The target is an acylphosphatase from Bacillales.

Target sequence: MEKNEVAHVIVSGRVQGVGFRYHTQFLANQLHIRGWVRNNDDGSVEVMAEGEQKAMEKFIAGLKKGPSRFAKVTDVYIEYLPNQEHFKDFRVLY

Starting antibody Fv, with VH and VL each numbered sequentially: VH: QVQLVQSGAEVKKPGASVKVSCKASGYTITDYSINWVRQAPGQGLEWMGEISFGTGDTYYDEKFQGRVTMTRDTSISTAYMELSRLRSDDTAVYYCARWIQLGPIDEIYWGQGTTVTVSS VL: DIQMTQSPSFLSASVGDRVTITCRASQSIIEGLAWYQQKPEKAPKRLIYKASFLDSGVPSRFSGSGSGTEFTLTISSLQPEDFATYYCQQDLLLPETFGQGTKLEIK

A model of the two together, with the target as the first chain:
């Protein structure tokens, strides 16, 4: 059984107010990624993601492309974390 | 409208096994989890584990590792929880709960409960 | 595992009272907290999810607040049908865990 990866992701650009968080949740659910997504005060979107390596690669690629058609992603910062979290689901935080 | 119907009450002897079923009826999608929660007489709620209905993946509370098996049959929209090597302190009402999280939707539906009595 | 501690374990109150039940998590669960009401011989009923969101069909006299490790459930004006046992639950991380319960009784 492959070990789950955990990634902390900060997405910059025109990413708030354009449905980004809900489309991110939809993408995560399709890929069986667990964690959360929220809007930061600086206009970025913050994501914690947990899942299998192949699913994580697809998830991050989707974030870079912009899961919402109205979003414009200009930068993606990624930090992989060493410990598994065992998130129950992928949820939108406010 | 989603309903969860659980199998009927069971009386078992110590050392036996019990398998409780939980059938979803009404509108059903496969992207949800089934959670199992039990409650001994006069006690609080105890989470036992979950199964992803879509993938069949499970996660069990450590307390039940080695004794619990959760399965599902997608063709009949039914989840199962089997508890083996029963003891008298396994006497409880066993609930299934279907949790759906999709976009802004966050809904949970509970089965009616199944009483399992373990007595010599 | 994340331990959930409720306070108080028992609460006696009269119809019309304002009551508050608290729940503390052993580590941060952000807003991954639900509140349940359970009446005898019935399945639990979720009242609040994500710490502060009112579940469908739940009266507005119920409210939830808190984030991180400290959470509260408030009933602003107690009604006869509110006498029940209340549980908090963390649902952010597996395994999920319940508080020990608060039994709310009529004075």
């Amino acid at each position: 059984m492959e070990k789950n990866e955990v990634a902390h992701v900060i997405v910059s650009g025109r990413v708030q107010g354009v449905g980004f968080r809900y489309h991110t949740q939809f993408l995560a659910n399709q890929l069986h990624i667990r964690g959360w997504v929220r809007n930061n005060d600086d206009g970025s979107v913050e994501v914690m993601a947990e899942g299998e390596q192949k699913a994580m690669e697809k998830f991050i690629a989707g974030l870079k492309k912009g899961p919402s058609r109205f979003a414009k992603v200009t930068d993606v910062y990624i930090e992989y974390l060493p410990n598994q979290e065992h998130f129950k689901d992928f949820r939108v935080l406010y | 409208q989603v309903q969860l119907v659980q199998s009927g009450a069971e009386v078992k002897k110590p050392g036996a096994s019990v398998k409780v079923s939980c059938k979803a009826s009404g509108y059903t999608i496969t992207d949800y989890s089934i959670n199992w929660v039990r409650q001994a007489p006069g006690q609080g709620l105890e989470w036992m584990g979950e199964i992803s209905f879509g993938t069949g993946d499970t996660y069990y509370d450590e307390k039940f590792q080695g004794r619990v098996t959760m399965t599902r049959d997608t063709s009949i929209s039914t989840a199962y929880m089997e508890l083996s090597r029963l003891r008298s302190d396994d006497t409880a009402v066993y609930y299934c709960a279907r949790w759906i999280q999709l976009g802004p939707i966050d809904e949970i539906y509970w089965g009616q409960g199944t009483t399992v009595t373990v007595s010599s | 595992d994340i331990q959930m501690t409720q306070s108080p374990s028992f609460l006696s109150a009269s119809v019309g009272d304002r009551v508050t039940i608290t729940c503390r998590a052993s580590q941060s669960i952000i807003e991954g907290l639900a509140w349940y009401q359970q009446k005898p011989e019935k399945a639990p009923k979720r009242l609040i999810y994500k710490a502060s969101f009112l579940d469908s069909g739940v009266p507005s006299r119920f409210s939830g607040s808190g984030s991180g490790t400290e959470f509260t459930l408030t009933i602003s004006s107690l009604q006869p049908e509110d006498f029940a046992t209340y549980y908090c639950q963390q649902d952010l991380l597996l395994p999920e865990t319940f508080g020990q319960g608060t039994k709310l009784e009529i004075k």

Every structure and binding outcome here is computed by prediction, and none is measured.

## Design 1: VL G32D

Problem: VL Gly32, in CDR-L1, only grazes target Arg91. What happens when G32D offers that arginine an opposite charge?

Solution: The result is a large predicted loss, and the starting Fv remains the working design. No reliable binding pose emerges. One possibility is that the site is too nonpolar to repay the cost of stripping water from a carboxylate.

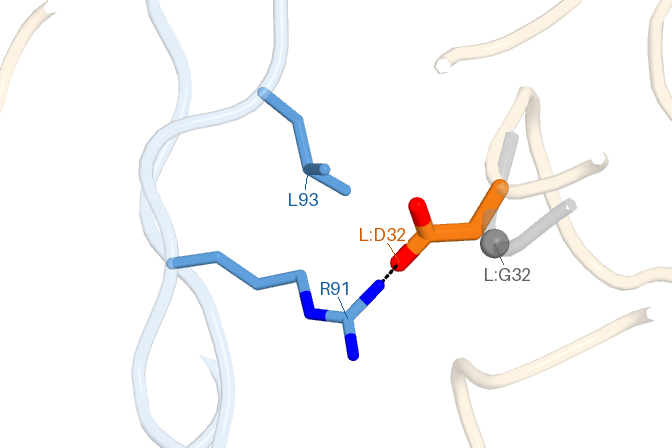
VL G32D, with the old residue in gray, the new one in orange, and target Arg91 and Leu93 in blue. These views use one predicted model apiece and draw its polar contacts as dashes; the text follows the consensus of the predictions, so the two can differ.

## Design 2: VL L94R

Problem: VL Leu94, in CDR-L3, rests against target Lys88 and shares a backbone hydrogen bond with target His86. How does an arginine fare here?

Solution: It brings a large predicted loss and is dropped. The complex cannot be modelled with confidence, but a positive charge plausibly makes a poor neighbor for target Lys88.

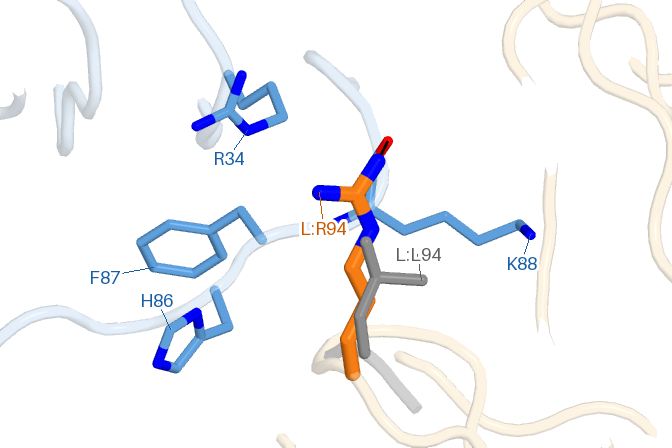
VL L94R with target Arg34, His86, Phe87 and Lys88.

## Design 3: VH W99N + VL D91A

Problem: VH Trp99, in CDR-H3, lies against target Lys88 and Asp89. VL Asp91, in CDR-L3, holds target Arg91 through a salt bridge and a backbone hydrogen bond. What follows if both side chains shrink?

Solution: A large predicted loss follows, so both originals stay. There is no dependable pose to inspect. Losing the aromatic surface, the charge pair or both could be responsible.

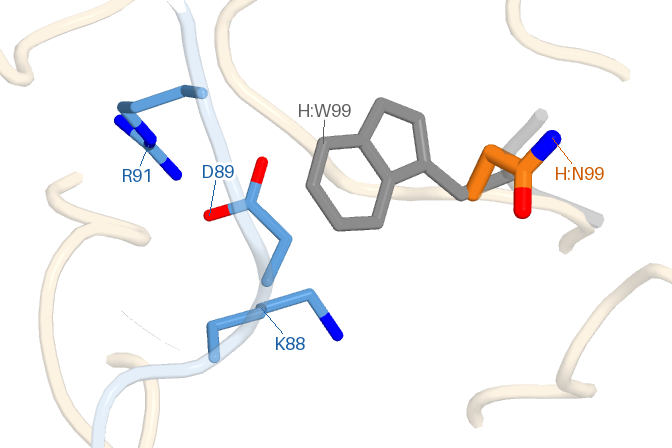
VH W99N, overlaid on the working design's pose, with target Lys88, Asp89 and Arg91.

## Design 4: VL L93M

Problem: VL Leu93, in CDR-L3, touches target Glu85 and Phe87. What does the more flexible methionine do?

Solution: Predicted binding is essentially unchanged, and leucine is retained. Methionine keeps the contact with target Phe87 but leaves Glu85, while VH Trp99 slips off target Asp89. The lost contacts may matter little.

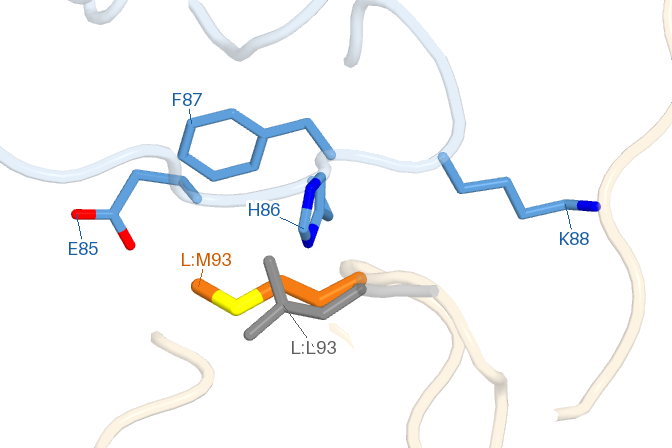
VL L93M with target Glu85, His86, Phe87 and Lys88.

## Design 5: VL I30L

Problem: VL Ile30, in CDR-L1, sits on target Trp36 and Leu93. Does it matter if I30L moves the side chain's branch point?

Solution: It gives a predicted gain and enters the working design. Leucine packs only against target Trp36 in this model, so the contacts do not explain the improvement. Its shape may simply fit more comfortably.

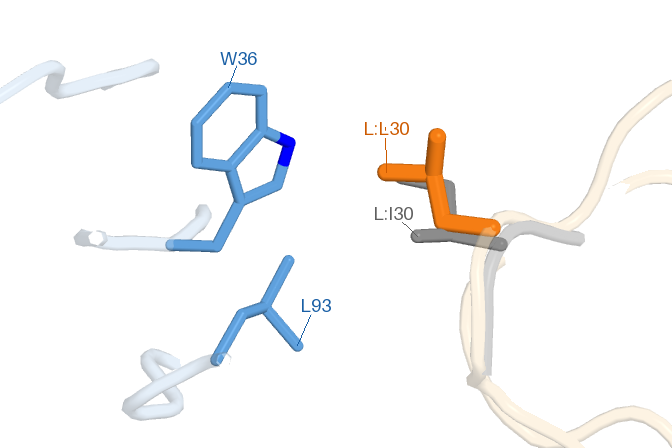
VL I30L with target Trp36 and Leu93.

## Design 6: VL G32L

Problem: VL Gly32 has no side chain and scarcely reaches target Arg91. What comes of putting leucine there?

Solution: A predicted gain results, and G32L is carried forward. Leucine packs against target Arg91 and Leu93. VL Glu31 now also meets target Leu93, and VH Gln101 hydrogen-bonds to target Gln25, although VL Leu92 leaves target Arg91. The new side chain probably fills a gap lined by nonpolar atoms, including the arginine's stem, which would also account for aspartate's poor showing.

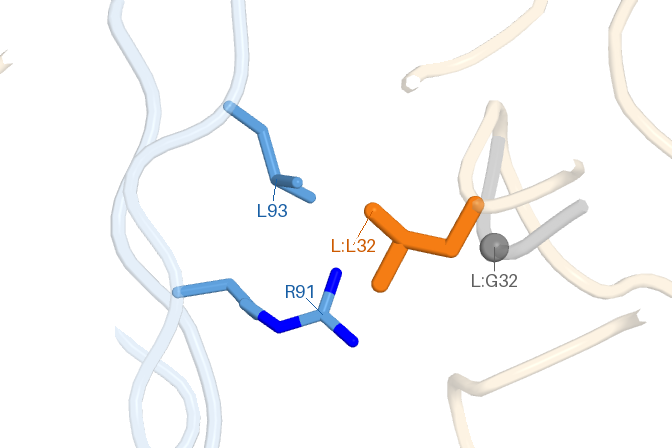
VL G32L with target Arg91 and Leu93.

## Design 7: VL L30V + VL L32E

Problem: VL Leu30 now touches target Trp36 and Leu93, while VL Leu32 covers target Arg91 and Leu93. How do a shorter residue at 30 and an acid at 32 compare?

Solution: The pair is rejected with a large predicted loss, and no convincing pose forms. Glutamate echoes the earlier aspartate and is a natural suspect, but valine's shorter reach could also contribute.

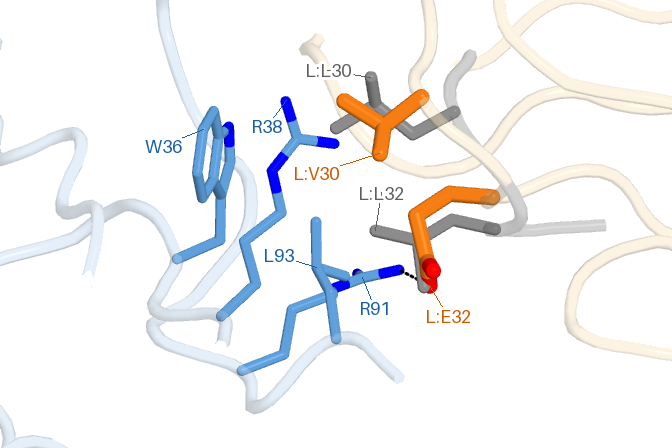
VL L30V + VL L32E with target Trp36, Arg38, Arg91 and Leu93.

## Design 8: VH G103M

Problem: VH Gly103, in CDR-H3, hydrogen-bonds through its backbone to target Gln25. What is the effect of adding a methionine side chain?

Solution: The effect is a predicted loss, so glycine stays. Methionine preserves the bond and reaches target Tyr22, Val92 and Tyr94, and VH Asp106 gains a salt bridge to target Arg91. However, VH Pro104 comes off target Tyr22. Accommodating methionine may cost the loop more than the added contacts return.

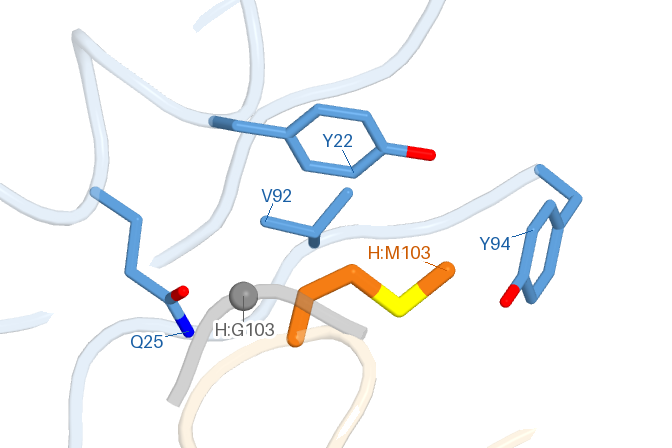
VH G103M with target Tyr22, Gln25, Val92 and Tyr94.

## Design 9: VL L94G

Problem: VL Leu94 binds target His86 through its backbone and touches target Lys88. What happens with no side chain at all?

Solution: The predicted loss is large, and leucine is kept. No trustworthy pose is available. Since glycine and arginine both fare badly, leucine likely supplies useful nonpolar packing and may steady the backbone for its hydrogen bond.

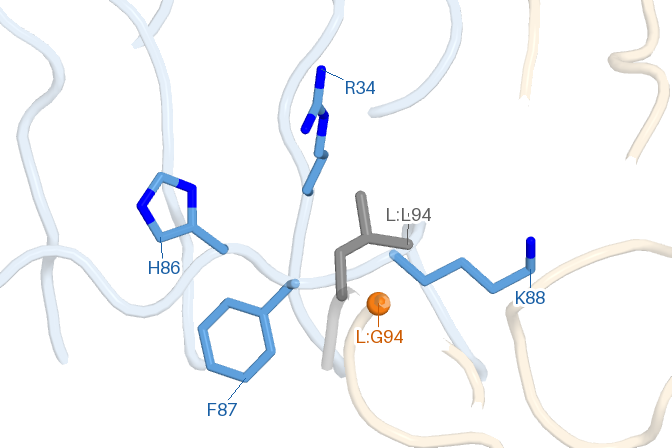
VL L94G, overlaid on the working design's pose, with target Arg34, His86, Phe87 and Lys88.

## Design 10: VL K50L

Problem: VL Lys50, in CDR-L2, donates a hydrogen bond to the backbone of target Val92. How does a nonpolar leucine do in its place?

Solution: K50L is set aside after a large predicted loss. The pose is uncertain, but leucine's side chain cannot donate that bond, which suggests this polar link matters.

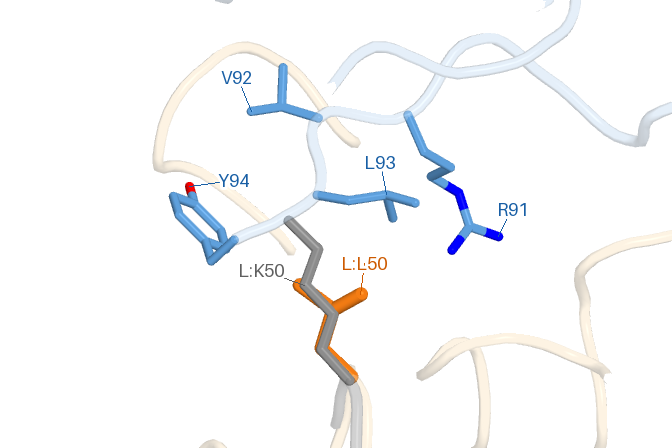
VL K50L with target Arg91, Val92, Leu93 and Tyr94.

## Design 11: VH P104E

Problem: VH Pro104, in CDR-H3, leans on target Tyr22. What does exchanging its ring for glutamate do?

Solution: It causes a predicted loss, and proline remains. Glutamate still touches target Tyr22, and VH Asp106 gains a salt bridge to target Arg91, so the contacts offer no clear cause. Proline's rigidity may help shape the loop.

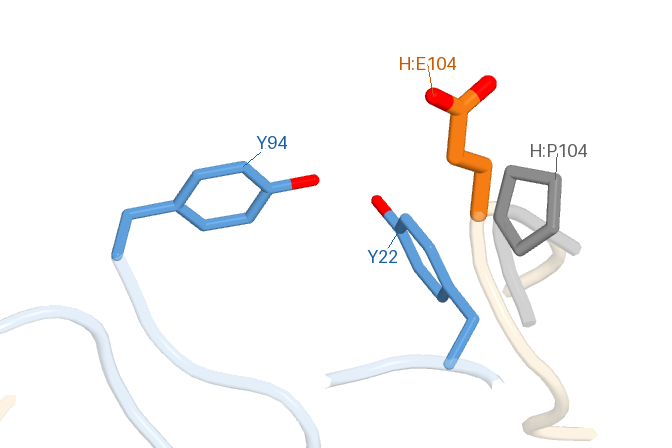
VH P104E with target Tyr22 and Tyr94.

## Design 12: VL E31M + VL D91Q

Problem: VL Glu31, in CDR-L1, touches target Leu93 and hydrogen-bonds to the backbone of target Tyr94. VL Asp91 pairs with target Arg91. What if both acids become neutral?

Solution: This produces a large predicted loss, and neither substitution is kept. VL Met31 retains the packing but loses the hydrogen bond, while VL Gln91 retains its backbone bond but loses the salt bridge. New links from VH Ser33 to target Lys88 and from VH Glu50 to target Arg34 apparently cannot compensate. Either substitution could dominate.

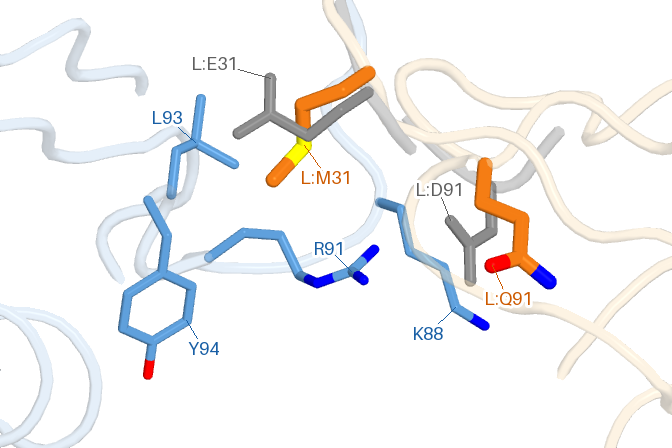
VL E31M + VL D91Q with target Lys88, Arg91, Leu93 and Tyr94.

## Design 13: VH G103E

Problem: VH Gly103 contributes just its backbone bond to target Gln25. How does glutamate perform here?

Solution: The prediction is about level, and the working design stands. Glutamate keeps that bond, touches target Tyr22 and Val92, and hydrogen-bonds to target Tyr94, while VH Pro104 again loses its tyrosine contact. The extra hydrogen bond, absent with methionine, may offset the cost of disturbing the loop.

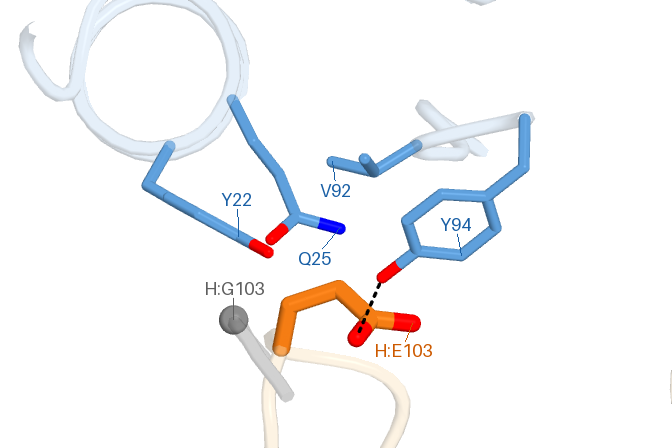
VH G103E with target Tyr22, Gln25, Val92 and Tyr94.

## Design 14: VL L32M + VL E96S

Problem: VL Leu32 covers target Arg91 and Leu93. VL Glu96, in CDR-L3, lies along target Lys88 and forms a salt bridge with it. What do methionine and serine do together?

Solution: Together they incur a large predicted loss and are discarded. Methionine keeps leucine's partners, whereas serine hardly reaches target Lys88. The missing salt bridge is the likelier cause, though neither substitution is tested alone.

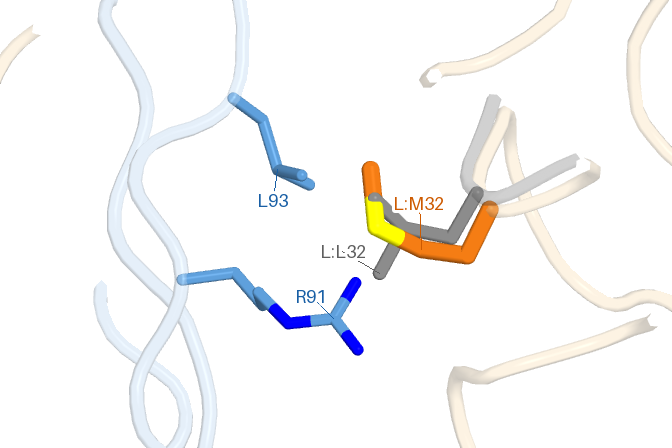
VL L32M with target Arg91 and Leu93.

## Design 15: VL L92F

Problem: VL Leu92, in CDR-L3, contacts target Phe87 and shares a backbone hydrogen bond with target Lys88. What does an aromatic ring change?

Solution: The design shows a predicted loss, so leucine stays. Phenylalanine keeps both interactions and adds target Trp36, leaving the result unexplained by contacts. The ring may crowd the site.

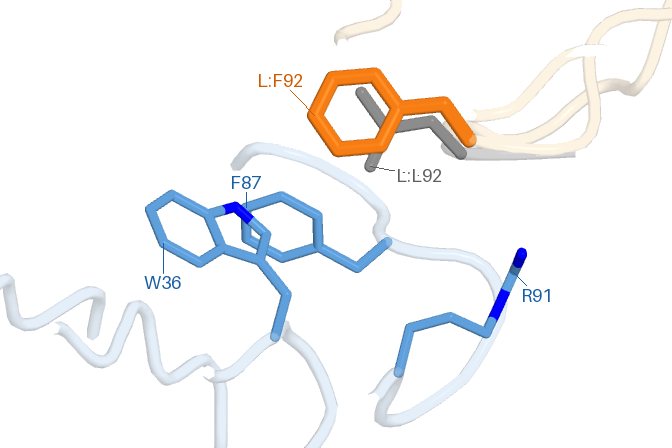
VL L92F with target Trp36, Phe87 and Arg91.

## Design 16: VH D31N + VH Q101S

Problem: VH Asp31, in CDR-H1, makes no lasting target contact. VH Gln101, in CDR-H3, hydrogen-bonds to target Gln25 and touches target Arg91. What comes of neutralizing the first and shortening the second?

Solution: The pair yields a predicted gain and joins the working design. VH Asn31 still has no stable partner, while VH Ser101 bonds to target Gln25 through its backbone and leaves target Arg91. A less crowded loop or the altered charge might help, but the two effects cannot be separated.

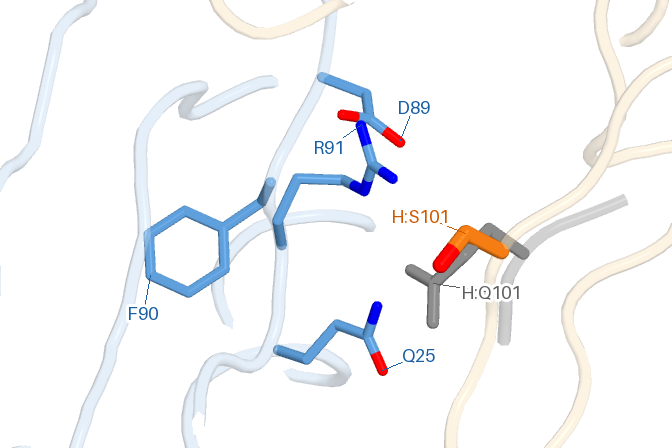
VH Q101S with target Gln25, Asp89, Phe90 and Arg91.

## What the target asks of a binder

The best design is Design 16, which carries VH D31N + VH Q101S + VL I30L + VL G32L. It shows a large predicted gain over the start and a confidently modelled interface.

Final sequence: VH: QVQLVQSGAEVKKPGASVKVSCKASGYTITNYSINWVRQAPGQGLEWMGEISFGTGDTYYDEKFQGRVTMTRDTSISTAYMELSRLRSDDTAVYYCARWISLGPIDEIYWGQGTTVTVSS VL: DIQMTQSPSFLSASVGDRVTITCRASQSILELLAWYQQKPEKAPKRLIYKASFLDSGVPSRFSGSGSGTEFTLTISSLQPEDFATYYCQQDLLLPETFGQGTKLEIK

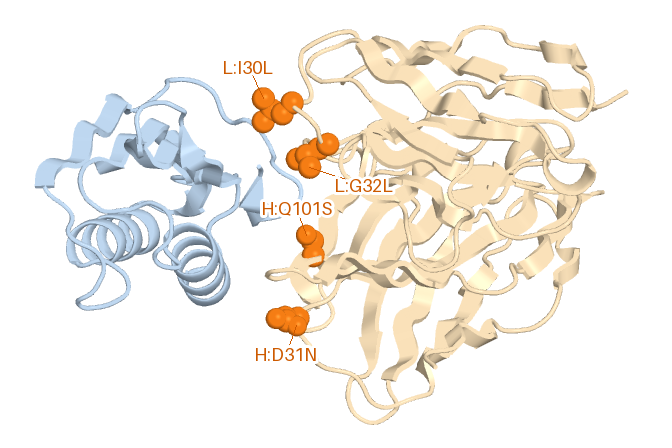
The whole final complex, with the target in pale blue, the binder in pale orange and side chains that differ from the start as orange spheres.

The predictions favor acids placed to meet the target's basic residues: VL Asp91 for Arg91, and VL Glu96 for Lys88. In the final model, VH Glu50 also pairs with target Arg34 and Lys88, and VH Asp106 with target Arg91, though neither position is varied.

They also favor nonpolar packing around those charges. Leucine suits VL 30 and 32, over target Trp36, Leu93 and Arg91, and VL 92 and 94, along target Phe87 and Lys88. VH Trp99 adds a broad aromatic surface, and VL 93 accepts leucine or methionine. The preferred designs keep a hydrogen-bond donor at VL 50 for the backbone of target Val92, and compact residues at VH 101, 103 and 104 beside target Gln25 and Tyr22.

The predictions argue against acids at VL 32, arginine or glycine at VL 94, leucine at VL 50, glutamate at VH 104, and combinations that remove the VL salt bridges. They also disfavor extra nonpolar bulk at VL 92 or VH 103, even though it touches more of the target.